The target is a DUF1488 family protein from Paraburkholderia.

Target sequence: MSNRIGIAECAITREALEVHFWLVPSADRSRMLKSFEDGRRRIYAVAERKMRAHAGHAVRLTSDDFFIRH

Starting nanobody, numbered sequentially along the chain: QVQLQESGGGLVQAGGSLRLSCAASGRTSSLYRMGWFRKAPGKEREFVAAIRLASGKIYYADSVKGRFAFSRDNAKNTVYLQMNSLKPEDTAVYYCVAISVVVVDSGEILIRTYWGQGTQVTVSS

The predicted pose of the binder on its target:
């Protein structure tokens, strides 16, 4: 079996960052990346859970993924 | 979009030293984190060390603290792992890993993980 690089891929929507990670509307790229950095632990935890539920396929995180009640 | 090239593995006696290098090329401006994982036969892949590129903060697995030293050369997008006081249990394939974070045209943040091909480290008793 190849140990060659596979690309694990995850996207997070701007709306999720606005709702859960303090991103102001109309924030530029720099502020979006800052919002991601500040929330990184929670974002990675949610992404990992969703990837496991989707057999390791690429996942897209929306605001719904960060609420306790889904 | 990001390529990782490891080097520096080999065979060494217990108590010896090796230095691993990982050079990143391609679209490296989006790199958020670089580091090392290792895989030994019969064991799960294990975190070794990493740096968050924005802060410069370095993290080590407990099993390597005090023996391994992580460093980087920002001008060359290269990270290094100095491995001292090597033990037979350090025998593994060592992988360079990079995480990129970028805002894409859709307005989303895309997170990707890149793995190198791996370099074998063998520590004889």
């Amino acid at each position: 079996m190849s140990n060659r690089i596979g690309i694990a891929e995850c996207a997070i929507t701007r709306e999720a960052l606005e709702v859960h990670f303090w991103l102001v509307p109309s924030a530029d790229r720099s502020r979006m990346l800052k919002s991601f950095e500040d929330g990184r632990r929670r974002i990675y935890a949610v992404a990992e859970r969703k990837m496991r539920a989707h057999a390791g396929h690429a996942v897209r995180l929306t605001s719904d993924d960060f609420f306790i009640r889904h | 979009q990001v390529q990782l090239q490891e080097s520096g593995g080999g065979l060494v006696q217990a108590g010896g030293s090796l230095r691993l290098s990982c050079a990143a090329s391609g679209r490296t401006s989006s790199l958020y984190r670089m580091g090392w994982f290792r895989k030994a036969p019969g064991k799960e892949r294990e975190f070794v060390a990493a740096i968050r590129l924005a802060s410069g903060k370095i993290y080590y697995a407990d099993s390597v603290k005090g023996r391994f030293a992580f460093s980087r050369d920002n001008a060359k997008n290269t990270v290094y792992l100095q491995m001292n006081s090597l033990k037979p249990e350090d025998t593994a394939v060592y992988y360079c890993v990079a995480i990129s974070v970028v805002v894409v045209d859709s307005g989303e943040i895309l997170i990707r993980t890149y793995w190198g091909q791996g370099t074998q480290v063998t520590v004889s008793s």

All structures are computed rather than measured, as is every verdict on whether a change strengthens, weakens or maintains binding.

## Design 1: I111→Q and T113→W

With these two CDR3 replacements, the design ranks level in silico with the starting nanobody, which remains the template. Both positions keep their backbone hydrogen bonds to a target strand, at C10 and A8. Q111 gives up side-chain contact with C10 but hydrogen-bonds to target Y44, while W113 spreads over target N3, I7, A8, C10 and Y44. Elsewhere, binder Y32 loses contact with target F36, so gains and losses may cancel.

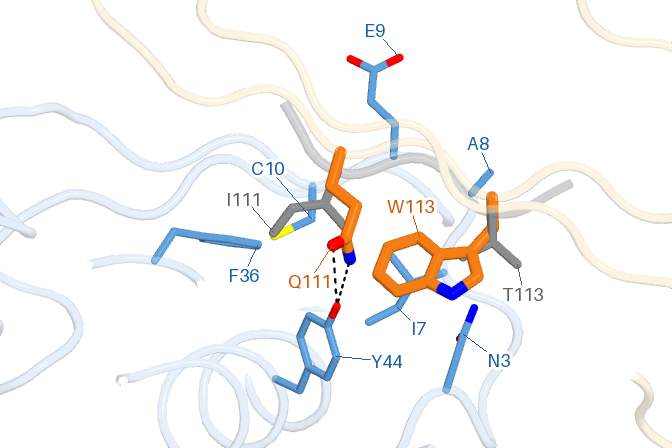
I111→Q and T113→W near target A8, C10, F36 and Y44, with old side chains in gray, new ones in orange and target residues in blue. These views use one predicted model apiece and draw its polar contacts as dashes; a bond that most other predictions lack is treated as absent in the text.

## Design 2: T113→I

Predicted affinity is lower with T113→I alone. The template's threonine makes a backbone hydrogen bond to target A8, which isoleucine could in principle also make, but the model finds no reliable binding arrangement. The contacts leave the loss unexplained; added hydrophobicity here is evidently not enough.

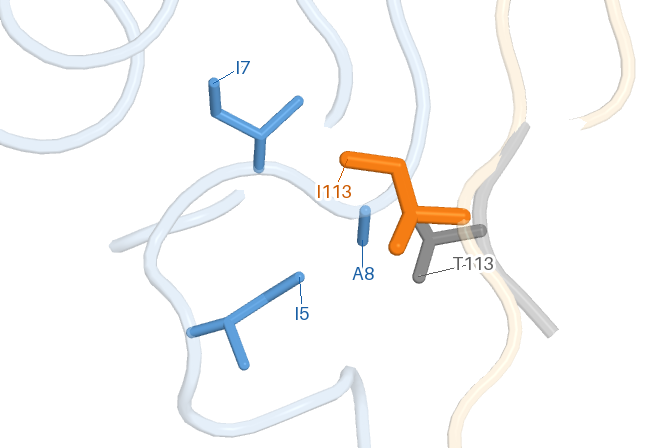
T113→I beside target I5, I7 and A8.

## Design 3: I109→V

Shortening this CDR3 side chain leaves predicted affinity about the same, and the template keeps isoleucine. I109 sits among target I12, L17, M32, L33 and F36. Valine retains I12, including the backbone hydrogen bond, and M32, but no longer reaches the others. This hydrophobic patch appears to tolerate being a little less filled.

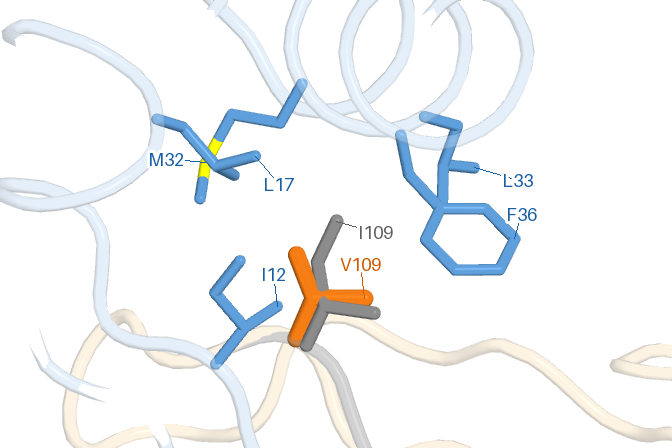
I109→V among target I12, L17, M32, L33 and F36.

## Design 4: L110→G

This CDR3 replacement is predicted to impair binding. L110 lies against target E9, between two binder residues that hydrogen-bond to the target strand. With glycine, the complex cannot be modelled with confidence. One possible reason is that glycine's flexibility makes the extended backbone needed for strand pairing harder to hold.

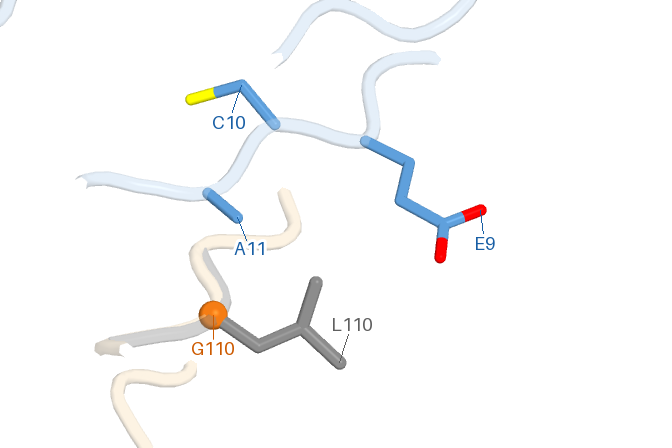
L110→G next to target E9, C10 and A11.

## Design 5: V101→S and Y114→F

The model rates this CDR3 pair less likely to bind. In the template, V101 touches target F36 and Y114 rests against target I7; the new design has no dependable placement. A polar serine may suit the F36 ring poorly, but the loss of the tyrosine hydroxyl could also matter, and neither replacement is tested alone.

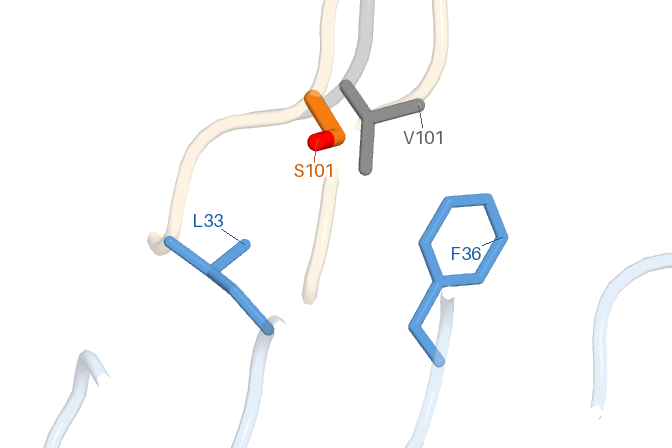
V101→S near target L33 and F36.

## Design 6: R52→P

Proline at this CDR2 position ranks about the same as the template and is not kept. Binder R52 touches target R40, putting two positive charges close together, whereas proline makes no lasting target contact. Any relief may be offset by the lost packing, or by binder R33 now sitting near R40.

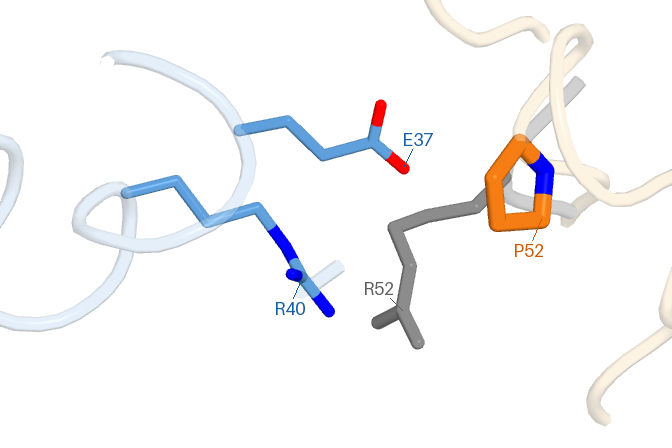
R52→P opposite target E37 and R40.

## Design 7: R33→E

Reversing this CDR1 charge outperforms the template in silico, and the design becomes the new template. Binder R33 has no consistent target contact, whereas E33 forms a salt bridge with target R40 and a hydrogen bond with target Y44. The helix carrying these residues also presents R41, so a carboxylate plausibly suits it far better than another positive charge.

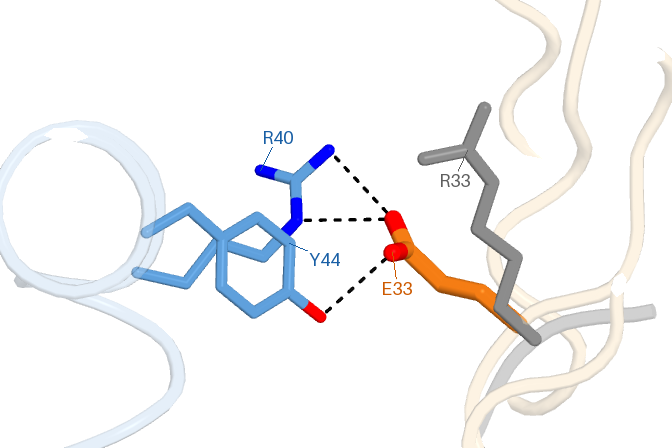
R33→E facing target R40 and Y44.

## Design 8: E33→M

Predicted affinity falls sharply with methionine at binder position 33. Methionine is of similar length to glutamate but can neither form the salt bridge to target R40 nor accept a strong hydrogen bond from target Y44, and no credible complex emerges. This suggests that glutamate's value comes from its carboxylate, beyond simply displacing the original arginine.

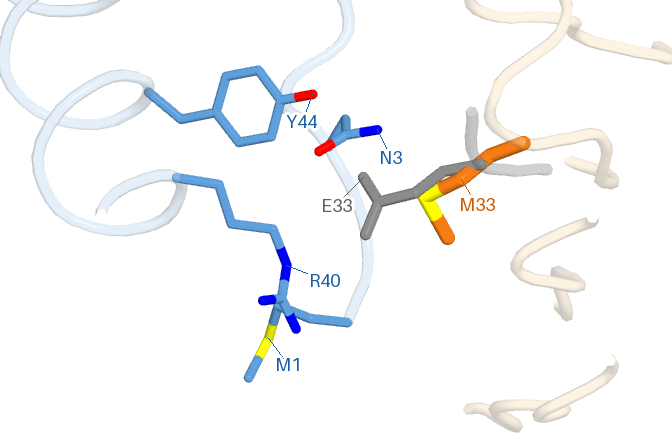
E33→M with target M1, N3, R40 and Y44.

## Design 9: R112→K and T113→R

These CDR3 replacements make no clear difference to predicted binding, so the template stands. K112 still touches target E9 but lacks arginine's salt bridge to it and its contact with target I7. R113 keeps the backbone bond to target A8 and adds a salt bridge to target E48. One ion pair is traded for another, which may explain the tie.

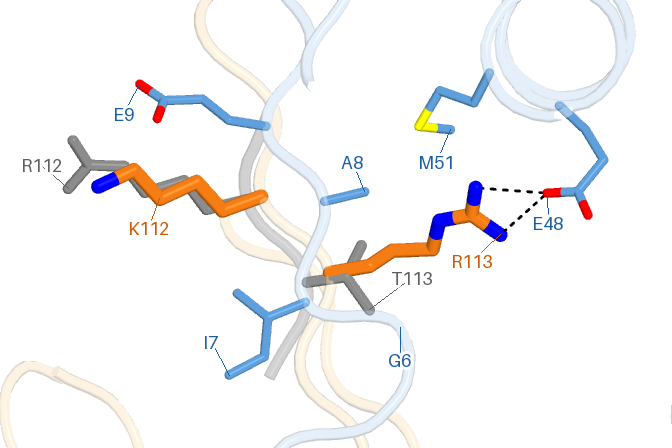
R112→K and T113→R near target I7, A8, E9 and E48.

## Design 10: R52→K

The lysine design matches the template in silico and is set aside. In the current template, binder R52 forms a salt bridge with target E37. Lysine preserves it, though its charge also lies close to target R40, and binder Y114 loses touch with target I7. Together with the earlier proline result, this suggests that position 52 is fairly permissive.

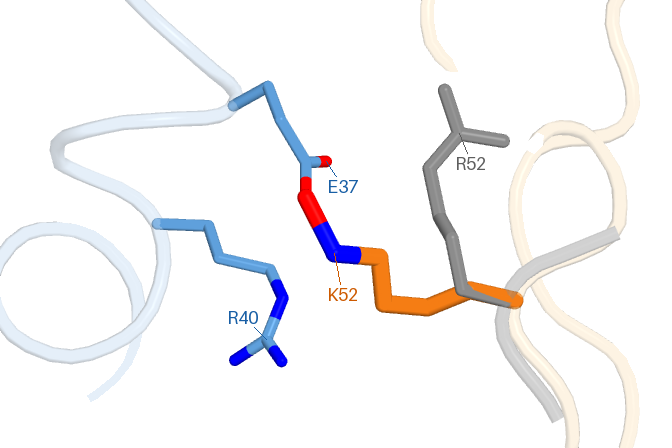
R52→K near target E37 and R40.

## Design 11: I99→L and T113→L

Placing leucine at both CDR3 positions underperforms in silico. L99 touches target Y44 as isoleucine does, and L113 keeps the backbone bond to target A8 without gaining any side-chain contact. The contacts do not account for the decline. Both original residues are β-branched and favor strands, so a backbone effect is conceivable, but neither replacement can be singled out.

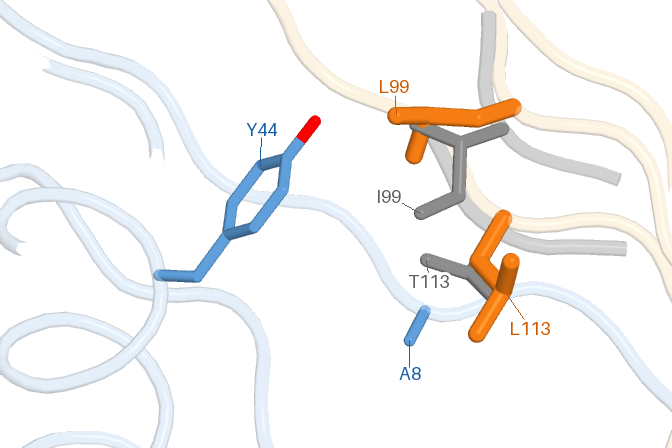
I99→L and T113→L beside target A8 and Y44.

## Design 12: Y32→L and Y59→G

Predicted affinity holds steady with these CDR1 and CDR2 replacements, and neither is carried forward. Binder L32 still meets target F36 and E37 but loses the tyrosine's contact with target R40. G59 also gives up contact with R40, while new contacts appear at target M1 and N3. Neither binder ring seems essential, although those gains could mask a cost.

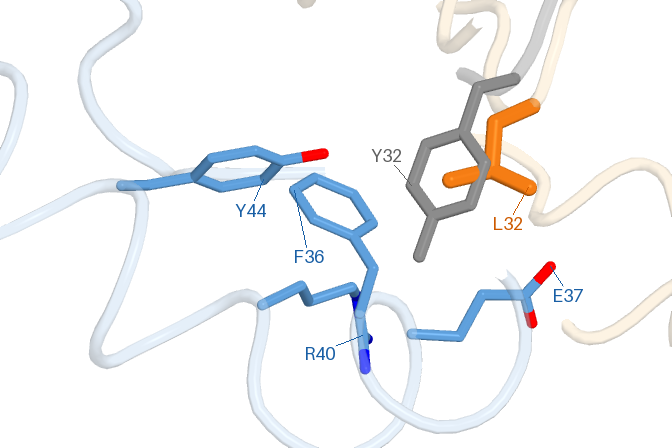
Y32→L near target F36, E37, R40 and Y44.

## Design 13: E33→L and T113→F

This design is far less likely to bind, by the model, and its position on the target is unresolved. Leucine cannot reproduce binder E33's bonds to target R40 and Y44. Since methionine there causes a similarly large predicted drop by itself, the missing carboxylate is a sufficient explanation, and little can be learned about F113.

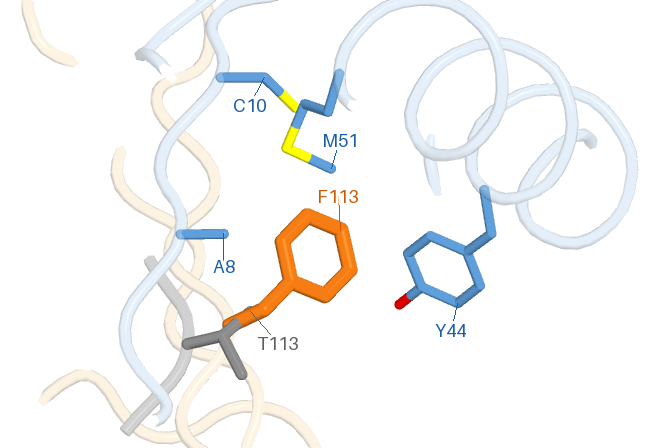
T113→F near target A8, C10, Y44 and M51.

## Design 14: L110→P and T113→S

The pair ranks worse than the template for predicted binding. P110 loses leucine's contact with target E9 and only grazes target C10 and A11. S113 brushes target G6 and A8 but lacks the backbone hydrogen bond to A8. Proline fits poorly in a regular strand and serine has less strand preference than threonine, so either could loosen the pairing.

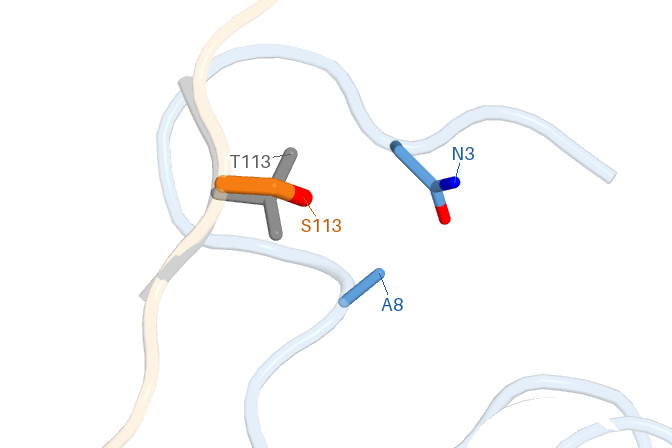
T113→S beside target N3 and A8.

## Design 15: L110→N and T113→F

Together these replacements are predicted to improve binding, and both enter the template. F113 keeps the backbone bond to target A8 and sets its ring against A8, Y44 and M51, linking the target's strand and helix. Binder W115 trades contact with target I5 for a backbone bond to G6, extending the pairing. N110 loses target E9 and makes only glancing contact with C10 and A11, so leucine's packing appears dispensable. The aromatic contacts are an attractive explanation, but the gain belongs to the pair.

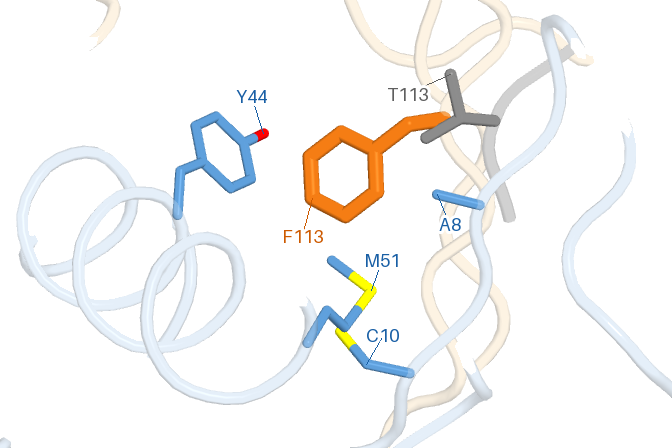
T113→F with target A8, C10, Y44 and M51.

## Design 16: E33→S and F113→T

Predicted affinity is much lower with these replacements, and the model settles on no trustworthy complex. Serine is uncharged and short, a poor substitute for binder E33 against target R40 and Y44. Threonine removes the ring that contacts target Y44 and M51. The effects cannot be separated, though every uncharged replacement of E33 tried accompanies a large predicted loss.

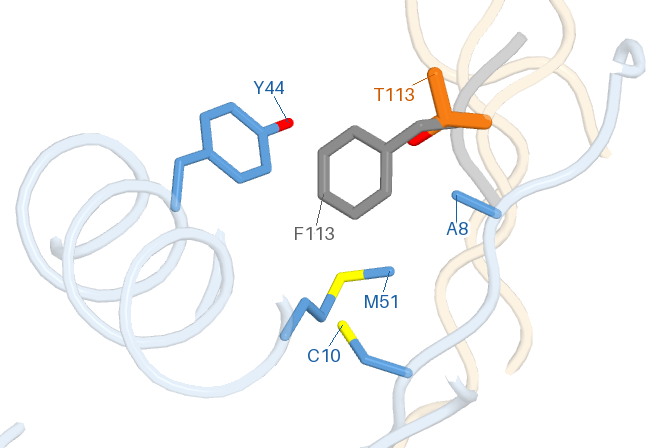
F113→T near target A8, C10, Y44 and M51.

## Design 17: L53→P and S106→D

This design outperforms the template in silico and takes its place. Position 53, in CDR2, makes no persistent target contact as either residue. In CDR3, D106 gains a hydrogen bond involving backbone atoms with target R14, where serine has no stable contact; its negative charge may also suit that arginine, though no salt bridge is seen. Elsewhere, binder E33 adds a salt bridge to target R41 and framework E44 adds one to target R49, while binder I109 loses side-chain contact with target I12. These dispersed changes suggest a small shift in docking that cannot be assigned to either replacement.

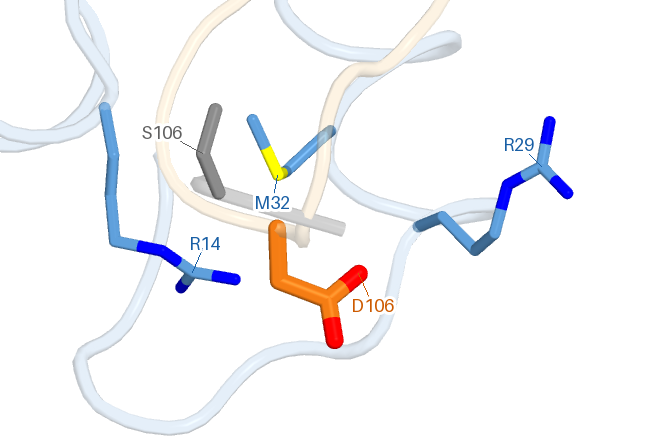
S106→D near target R14, R29 and M32, with the old binder laid onto the new pose.

## What the predictions favor

Design 17 is the best overall, carrying R33→E, L53→P, S106→D, L110→N and T113→F. Its predicted affinity is far higher than the starting nanobody's, and its interface is modelled with confidence.

Final sequence: QVQLQESGGGLVQAGGSLRLSCAASGRTSSLYEMGWFRKAPGKEREFVAAIRPASGKIYYADSVKGRFAFSRDNAKNTVYLQMNSLKPEDTAVYYCVAISVVVVDDGEINIRFYWGQGTQVTVSS

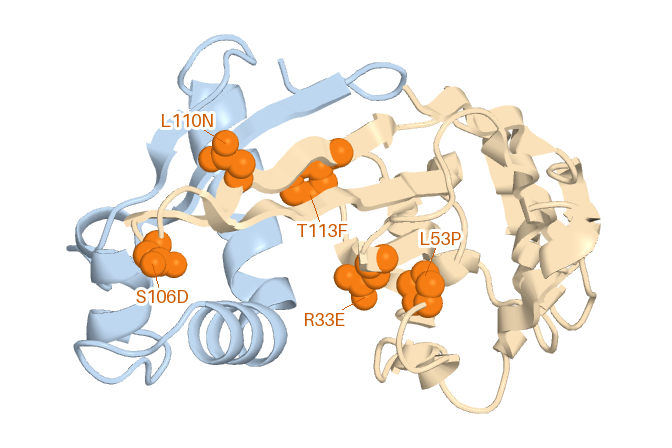
The final complex, with the target in pale blue, the binder in pale orange and side chains that differ from the start as orange spheres.

The predictions favor a CDR3 that lies along the target's exposed strand, with backbone hydrogen bonds from binder G107, I109, I111, F113 and framework W115 to target R14, I12, C10, A8 and G6. Hydrophobic side chains at binder 101, 103, 109 and 111 cover the patch around target M32, L33 and F36, with valine tolerated at 109. Phenylalanine at 113 reaches target Y44 and is favored in combination with N110.

The clearest side-chain preference is glutamate at binder 33, facing target R40, R41 and Y44. Other complementary charges surround it in the model: binder E44 with target R49, R45 with target E48, R52 with target E37, E108 with target R60 and R112 with target E9. Binder 52 and 112 appear more adaptable, and D106 with P53 is favored as a pair.

Above all, the predictions argue against losing the carboxylate at binder 33. They also disfavor glycine at 110 and isoleucine at 113, along with the combinations P110 with S113, L99 with L113, and S101 with F114.